# Reading a nanobody interface, mutation by mutation

The target, hypoxanthine phosphoribosyltransferase from Bacteroidota: MQPHRLRLLFSKDQIEAAVGMLADQLNQRFAEKDPLFLVVMNGAYMFATDLLKQFIHPCTLAFIDVKSYSGTTRFVLDADSSRIPDLTNRHVVILEDIVDSGTTMAWLKKETAGCGAASVTSAALLNKLVPHEADADLYGLDVEDLFVVGYGLDLDGRYRNLPQIFELLQD

The starting nanobody: QVQLAESGGGLVQPGGSLRLSCSASGGISNFFQMGWYRQAPGKQRELVASIISYRRPVTNYADSVKGRFTISRDNVEKRVYLEMNNLKPEDTAVYYCNAGDIAKSYWGQGTQVTVSS

Folding the sequences together gives this model.
């Protein structure tokens, strides 16, 4: 048995500041656009909740369950695309917890644009400082190439409910 | 393009103090996120202290430096500081300034801090 040790990376107050800043940007950009927020589950659930409580304009929400395999990207996304609402002429805002490789972000940008969206904007709480296949348009916090858990981010479903973001230490 | 420059590193005795300073060149004066990281030989770079500026500054510190180090930001001078007190041999590392705007992240070249008798 190996107990996990956690090192704090972002406190609750720092996360709150980052989410608030992102909400201000989105309120400013989408005041009269009636955006559709597309939340990438499960990892983004806390981020999206805290952010959208601060979005003050009319909007709609949709949730997409995204599963990808390392580098292969199969039609798990296609199976889940049947849950995507009609995006025709919508201003789509993708919400993701972290951009790591950028593979999920790349696919989502392409899929939503291919569905006739009027615009596609993306926001991620965390920017992992590694090369990305695709970037979000907005980032809350930069993080080193570490295994992170908390605030929706998990290891095998664990730690997702923690109110802060930690590095998972594997000694 | 934005460039970050660290200064204030050097050799100091255990128990001593240093003040690191980081300046930014270019036109961006409103960094949301700034911080200090350090890397000792053979180790991964680790967060030392960070400051996030949204309405009020919110700081965070590594456990190993709490109570000894203080991060601060001067928006007029466009500098971030790390006041390091009661320095220990384990604080020996290259210290890097980091700054981020909403779209990009920037790193300095690093300054050596050596704590040795």
């Amino acid at each position: 048995m190996q107990p996990h040790r956690l090192r704090l990376l972002f406190s609750k107050d720092q996360i709150e500041a980052a989410v608030g800043m992102l909400a201000d940007q989105l309120n400013q950009r989408f005041a009269e656009k009636d955006p559709l927020f597309l939340v990438v589950m499960n990892g983004a659930y806390m981020f999206a909740t805290d952010l959208l409580k601060q979005f003050i304009h009319p909007c709609t929400l949709a949730f997409i369950d995204v599963k990808s395999y390392s580098g292969t990207t199969r039609f798990v996304l296609d199976a889940d695309s049947s849950r995507i609402p009609d995006l025709t002429n919508r201003h789509v805002v993708i919400l993701e917890d972290i951009v790591d490789s950028g593979t999920t972000m790349a696919w989502l940008k392409k899929e939503t644009a291919g569905c006739g969206a009027a615009s596609v904007t993306s926001a991620a709480l965390l920017n992992k400082l590694v090369p990305h296949e695709a970037d979000a348009d907005l980032y809350g916090l930069d993080v080193e190439d570490l295994f992170v858990v908390g605030y929706g981010l998990d290891l095998d479903g664990r730690y997702r409910n923690l109110p802060q973001i930690f590095e998972l230490l594997q000694d | 393009q934005v460039q970050l420059a660290e200064s204030g590193g050097g050799l100091v005795q255990p128990g001593g103090s240093l003040r690191l300073s980081c300046s930014a060149s270019g036109g961006i004066s409103n960094f949301f996120q700034m911080g200090w990281y350090r890397q000792a030989p053979g180790k991964q770079r680790e967060l030392v202290a960070s400051i996030i500026s949204y309405r009020r500054p919110v700081t965070n510190y590594a456990d190993s430096v709490k109570g000894r180090f203080t991060i601060s930001r001067d928006n007029v001078e466009k500098r971030v500081y790390l006041e390091m007190n009661n320095l220990k041999p384990e604080d020996t590392a290259v210290y890097y300034c980091n700054a981020g705007d909403i779209a990009k992240s920037y790193w300095g070249q690093g300054t050596q801090v050596t704590v040795s008798s």

The site combines a helical face of the target, including Gln14, Ala17, Met21 and Asp24, with loop and strand residues from Leu129 to Glu144. Initially, the nanobody's CDR1 and CDR2 loops cover the helical face, while CDR3 reaches Met21, Tyr139 and Asp142. Numbering is sequential along each chain, without an antibody scheme.

Nothing here has been measured: all structures and binding effects come from computation. Each design mutates the baseline, the best nanobody so far, and is compared with it.

## 1. What does Phe32Val do in CDR1?

Prediction: The mutation is strongly damaging. The binder's Phe32 lies against target Ala17, Ala18 and Met21, and with valine no reliable binding arrangement emerges. Valine is probably too short to cover this nonpolar patch. Phe32 stays.

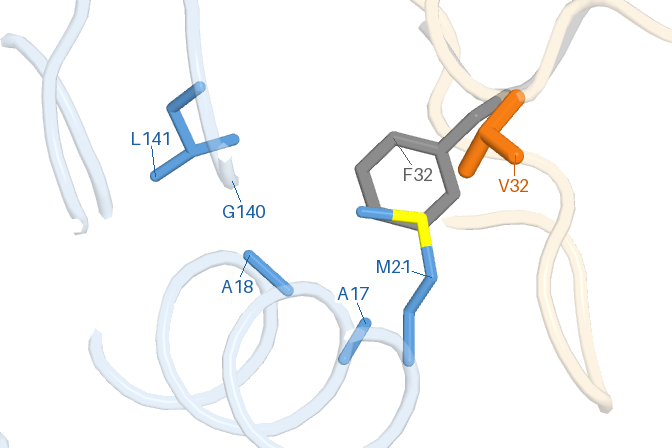
Phe32Val near target Ala17, Ala18 and Met21, with the old side chain gray, the new one orange and target residues blue. Here and below, any dashes link polar atoms that lie close in one sampled model; the text follows the consensus of the predictions, so the two can differ.

## 2. How do Tyr54Leu and Val58Asn affect CDR2?

Prediction: Affinity is much lower. The binder's Tyr54 covers target Ala17, Gly20, Met21 and Asp24, hydrogen bonding to Asp24 and the Gly20 backbone, while Val58 rests on target Asp13 and Gln14. The variant cannot be placed with confidence, and either mutation could be responsible. Neither is kept.

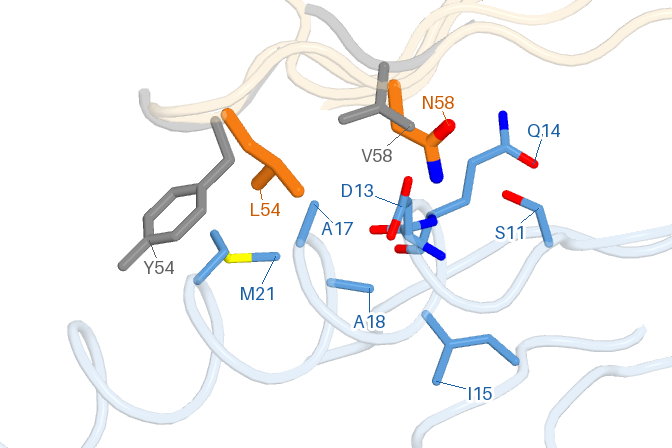
Tyr54Leu and Val58Asn, laid onto the earlier pose, near target Asp13, Gln14, Ala17 and Met21.

## 3. What follows from Ser105Tyr in CDR3?

Prediction: The mutation is advantageous. Serine's hydrogen bond to target Asp142 gives way to tyrosine's broader contact with Leu129, Asp142 and Glu144. The nanobody shifts, gaining hydrogen bonds from Val58 to target Gln14 and from Ile102 to target Asn127, but losing Tyr54's bond to Gly20. Both the ring and the shift may contribute. This becomes the baseline.

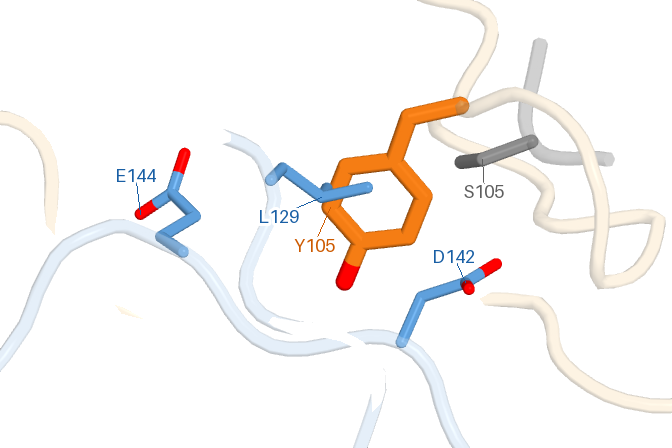
Ser105Tyr beside target Leu129, Asp142 and Glu144.

## 4. What happens with Ala103Arg and Tyr105Ser in CDR3?

Prediction: The effect is negative. The binder's Ala103 has no lasting contact, and arginine brings a positive charge near target Arg29. Ser105 regains its bond to Asp142, but the ring's contacts with Leu129 and Glu144 go, as do the two hydrogen bonds gained in design 3. Repulsion, these losses or both could explain the result. The baseline stands.

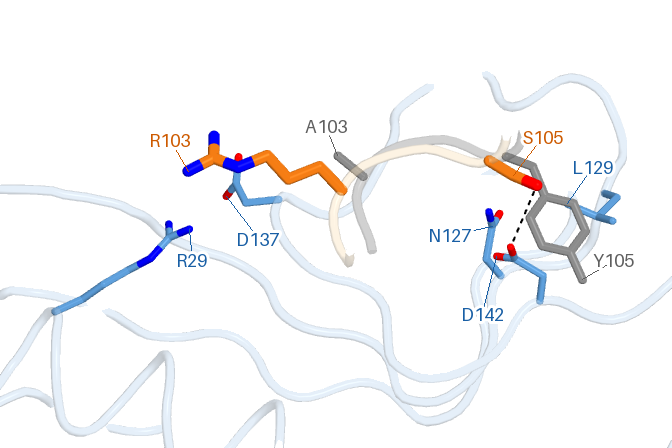
Ala103Arg and Tyr105Ser, with the old binder laid onto the new pose, near target Arg29, Leu129 and Asp142.

## 5. What is the effect of Gln33Asn in CDR1?

Prediction: Binding is sharply diminished. The binder's Gln33 touches target Asp142 and hydrogen bonds to its backbone. Asparagine offers the same amide on a chain one carbon shorter, so it may fall short, and the modelled complex becomes uncertain. Gln33 stays.

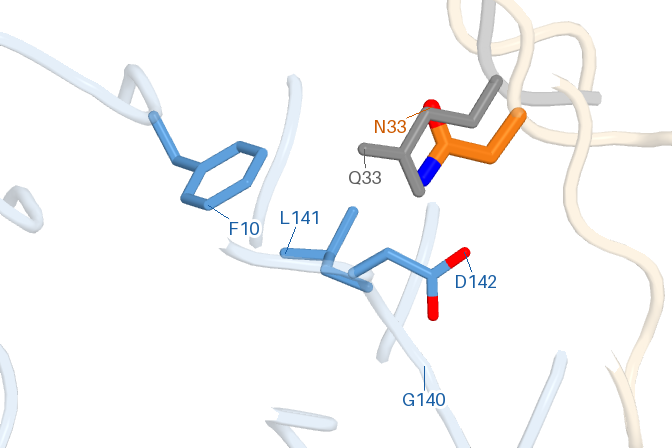
Gln33Asn near target Gly140, Leu141 and Asp142.

## 6. How does the nanobody respond to Arg56Lys and Gly100Asn?

Prediction: Affinity is much higher. In CDR3, Gly100 only grazes target Asp142, whereas Asn100 lies against Tyr139 and hydrogen bonds to Asp142 and the Gly140 backbone. The nanobody shifts, bringing Phe32 onto target Ala17 and Ala18 and drawing Gln33 off Asp142. Neither residue at CDR2 position 56 holds a contact, so Asn100 is the likelier cause, though it is not tested alone. Both mutations enter the baseline.

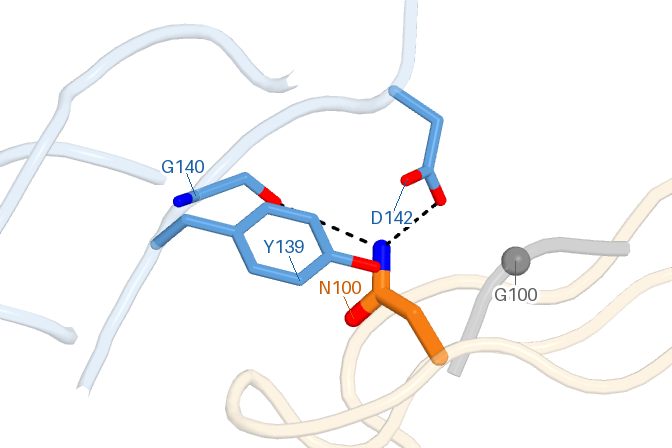
Gly100Asn beside target Tyr139, Gly140 and Asp142.

## 7. What do Phe32Leu and Asn100Phe do together?

Prediction: The pair is severely damaging. Leucine replaces the binder ring that covers target Ala17, Ala18, Met21 and now Gly140, while phenylalanine cannot make Asn100's side-chain hydrogen bonds. No dependable complex is found, and the two effects cannot be separated. Both are dropped.

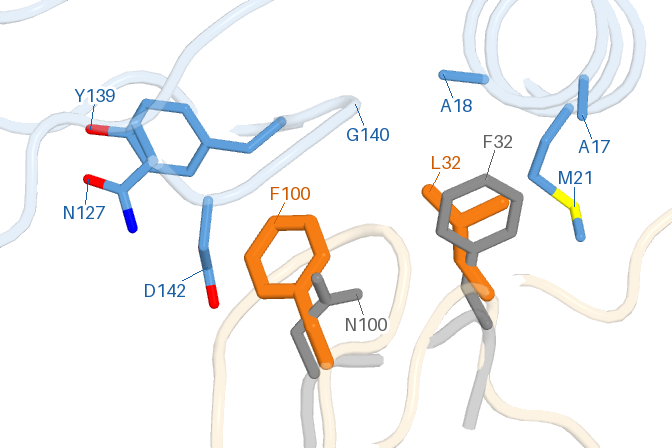
Phe32Leu and Asn100Phe near target Ala17, Met21, Gly140 and Asp142.

## 8. What comes of Ile102Leu in CDR3?

Prediction: The mutation is tolerated, with little change. Leucine keeps isoleucine's contacts with target Met21 and Gln25 and the backbone-to-backbone hydrogen bond with Tyr139. Contact with target Leu138 goes, as does binder Arg55's salt bridge to Asp24. Either hydrophobic isomer seems adequate, and the baseline keeps Ile102.

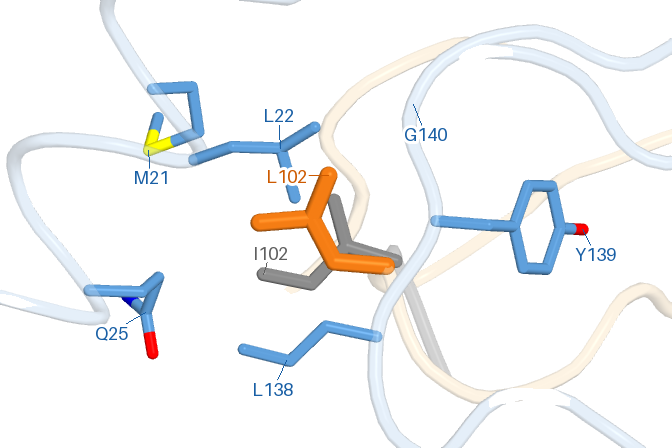
Ile102Leu among target Met21, Gln25, Leu138 and Tyr139.

## 9. How does Tyr54Ile fare in CDR2?

Prediction: The effect is strongly negative. Isoleucine lacks the flat ring and hydroxyl with which the binder's Tyr54 engages the target from Ala17 to Asp24, and the nanobody finds no convincing position. Hydrophobicity alone appears insufficient. Tyr54 stays.

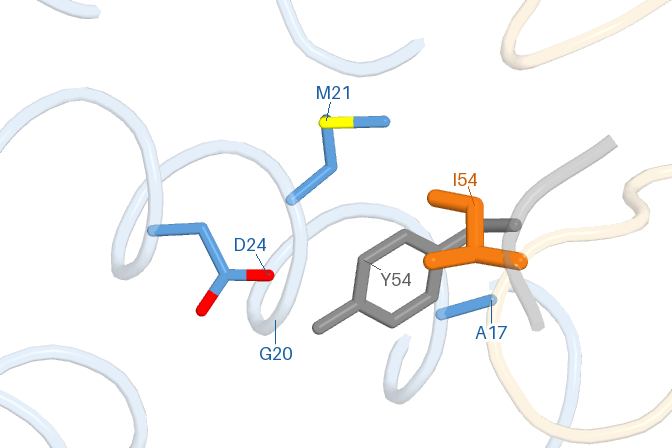
Tyr54Ile beside target Ala17, Gly20, Met21 and Asp24.

## 10. What do Ala103Arg and Tyr105Ser do on the present baseline?

Prediction: The pair boosts binding. The binder's Tyr105 now touches only target Leu129, whereas serine hydrogen bonds to Asp142 and, through its backbone, to Tyr139. Ala103 merely brushes Asp137 and Tyr139, while arginine lies against Leu138, though still near the like-charged Arg29.

These are the mutations of design 4, with the opposite result. Plausibly the shift in design 6 leaves the tyrosine less to contribute. Both are carried forward, without separate credit.

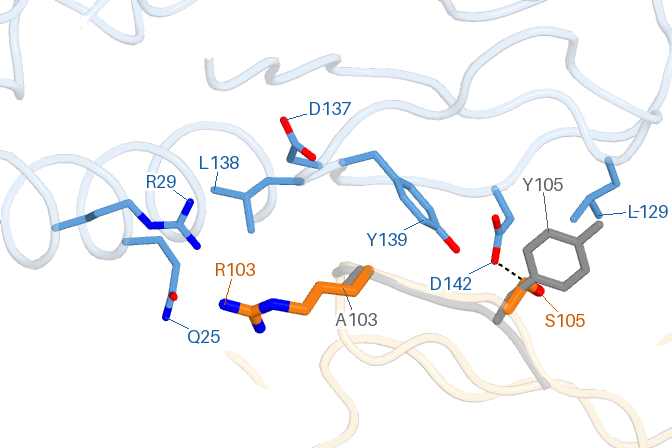
Ala103Arg and Tyr105Ser near target Arg29, Leu138, Tyr139 and Asp142.

## 11. What does Tyr54Trp do in CDR2?

Prediction: Affinity is about the same. Tryptophan still covers target Ala17, Gly20 and Met21, but gives up the Asp24 contact and both of tyrosine's hydrogen bonds. This suggests that a broad aromatic surface matters more here than the hydroxyl. The baseline keeps tyrosine.

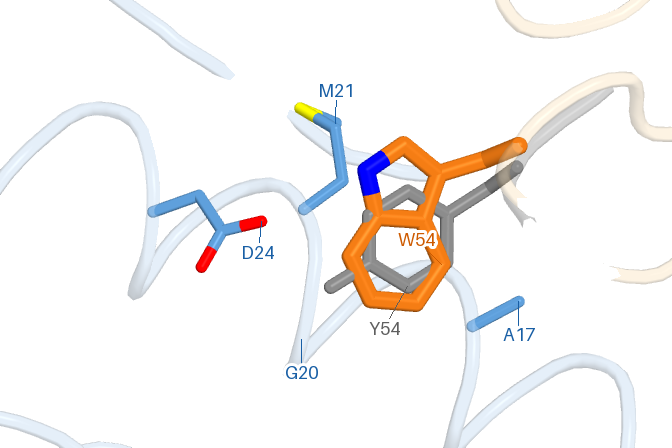
Tyr54Trp beside target Ala17, Gly20, Met21 and Asp24.

## 12. How do Asn100Gly and Arg103Leu affect CDR3?

Prediction: Binding is greatly diminished. Glycine removes the binder amide that bonds to target Gly140 and Asp142, and leucine replaces the arginine beside Leu138. Although the like charge near Arg29 is gone, no trustworthy complex forms. This fits an important role for Asn100 without isolating it. Neither mutation is kept.

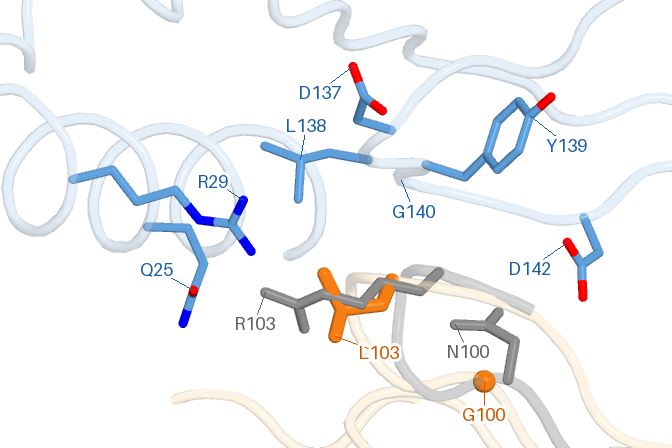
Asn100Gly and Arg103Leu near target Arg29, Leu138, Gly140 and Asp142.

## 13. What follows from Tyr54Val and Lys104Trp?

Prediction: The combination is highly damaging. Valine removes the binder's ring from the target helix, and tryptophan adds bulk in CDR3, where Lys104 hardly reaches target Tyr139. The variant's placement is unresolved. Losing the ring could suffice, so little is learned about position 104. The baseline is unchanged.

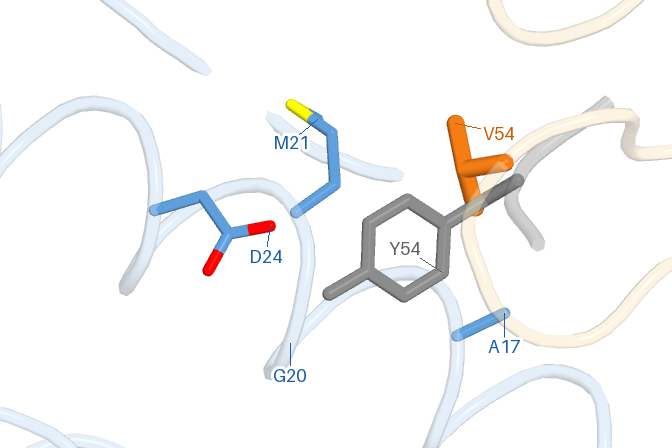
Tyr54Val, laid onto the earlier pose, near target Ala17, Gly20, Met21 and Asp24.

## 14. What happens with Ser50Arg and Tyr54Leu in CDR2?

Prediction: Affinity is far lower. The binder's Ser50 only skims target Gln14, while arginine reaches Phe10 and forms a salt bridge with Glu144. However, binder Arg45 loses its own bridge to Glu144, and Arg55 its bridge to Asp24. Of tyrosine's contacts, Leu54 retains only Ala17. The new bridge apparently cannot offset these losses, and the pair is dropped.

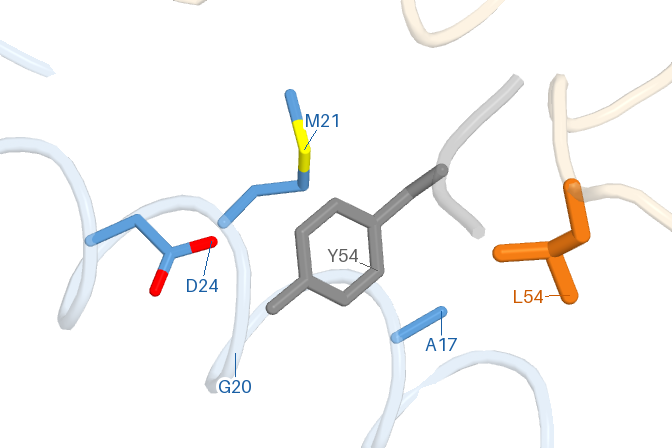
Tyr54Leu beside target Ala17, Gly20, Met21 and Asp24.

## 15. What is the effect of Tyr54Thr in CDR2?

Prediction: The effect is negative and large. Threonine has a hydroxyl, but probably too little reach, and it holds none of tyrosine's contacts with the target helix. A new hydrogen bond from binder Asn60 to the target's Leu9 backbone does not compensate. Tyr54 stays.

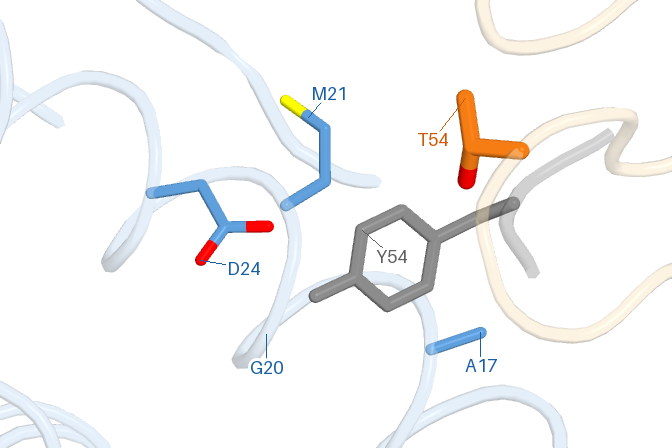
Tyr54Thr beside target Ala17, Gly20, Met21 and Asp24.

## 16. What do Tyr54Asp and Asn100Leu do together?

Prediction: They diminish binding severely. Aspartate replaces the binder's ring with a negative charge that could repel target Asp24. Leucine resembles asparagine in size but cannot make its hydrogen bonds to target Gly140 and Asp142. With no credible complex to inspect, these explanations remain tentative. Both are discarded.

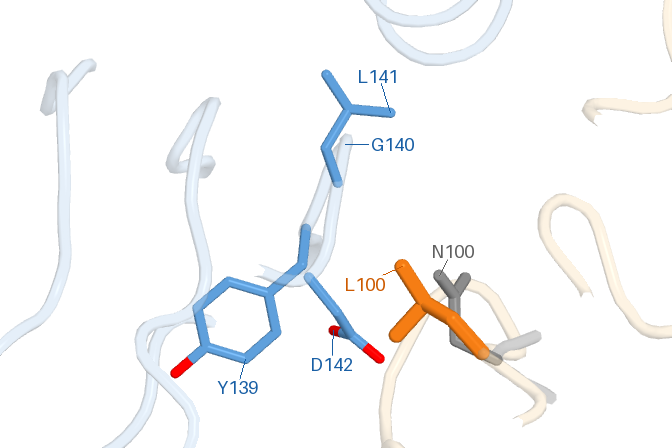
Asn100Leu near target Tyr139, Gly140 and Asp142.

## 17. How does Val58Ile fare in CDR2?

Prediction: The effect is roughly neutral. Isoleucine rests on target Asp13 and Gln14 as valine does, so the extra carbon seems to fit. Binder Gln33 and Ile52 gain contact with target Leu141, while Arg55 loses its salt bridge. The baseline keeps Val58.

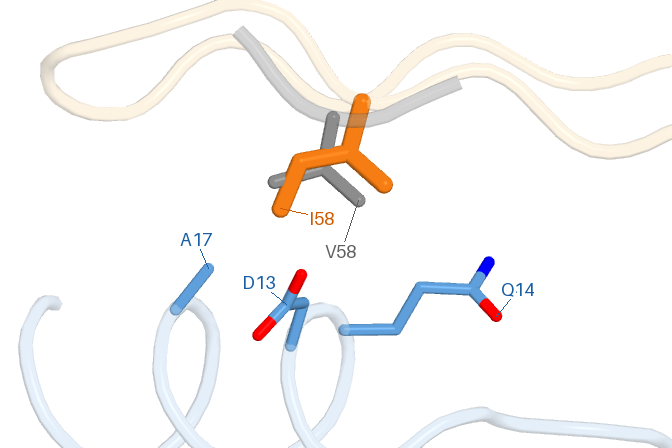
Val58Ile beside target Asp13, Gln14 and Ala17.

## 18. What comes of Phe32Ile and Ser105Thr?

Prediction: Affinity is much lower. The binder's Ile32 touches only target Met21, leaving Ala17, Ala18 and Gly140. Thr105 keeps serine's hydrogen bonds and adds one to target Tyr139, but binder Asn100 loses its bond to Asp142. The missing ring is a likely cause, as in design 1, though threonine may contribute. Neither is kept.

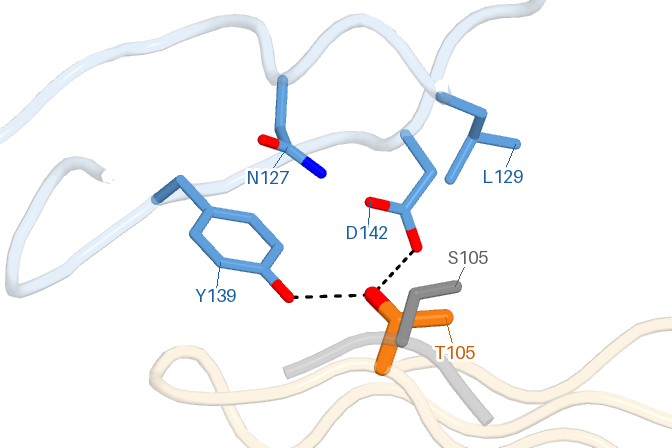
Ser105Thr near target Leu129, Tyr139 and Asp142.

## The resulting nanobody

The best overall is design 10: QVQLAESGGGLVQPGGSLRLSCSASGGISNFFQMGWYRQAPGKQRELVASIISYRKPVTNYADSVKGRFTISRDNVEKRVYLEMNNLKPEDTAVYYCNANDIRKSYWGQGTQVTVSS

It carries Arg56Lys, Gly100Asn and Ala103Arg, with position 105 back at serine. Its modelled interface is confident, and its predicted binding is far better than that of the starting nanobody.

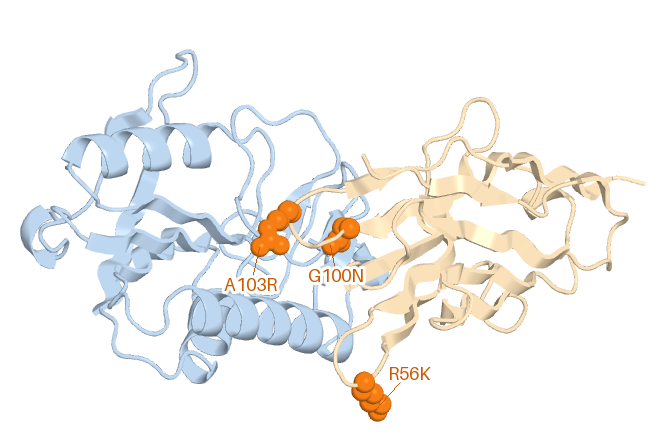
The whole final complex, with the target pale blue, the binder pale orange and side chains that differ from the start as orange spheres.

## What this target wants

On the target's helical face, the predictions favor two aromatic binder residues: phenylalanine at 32, over Ala17, Ala18 and Met21, and tyrosine or tryptophan at 54, over Ala17, Gly20 and Met21. Nearby, they accept isoleucine or leucine at 102 and valine or isoleucine at 58.

Along target Tyr139 to Asp142, they favor hydrogen-bonding partners: Asn100, the backbone of residue 102 and, with Asn100 present, Ser105 together with Arg103. Tyrosine at 105 is favored only on the earlier baseline. The binder's framework completes the modelled interface, with Tyr37 and Arg45 at target Glu144 and Trp107 at Leu129.

The predictions argue against nonaromatic residues at 32 or 54 and against shortening Gln33, although that is tried on only one baseline. Replacing Asn100 also looks risky, but is only tried alongside other mutations. When the nanobody shifts, a mutation's predicted effect can reverse, so judge each against the current baseline.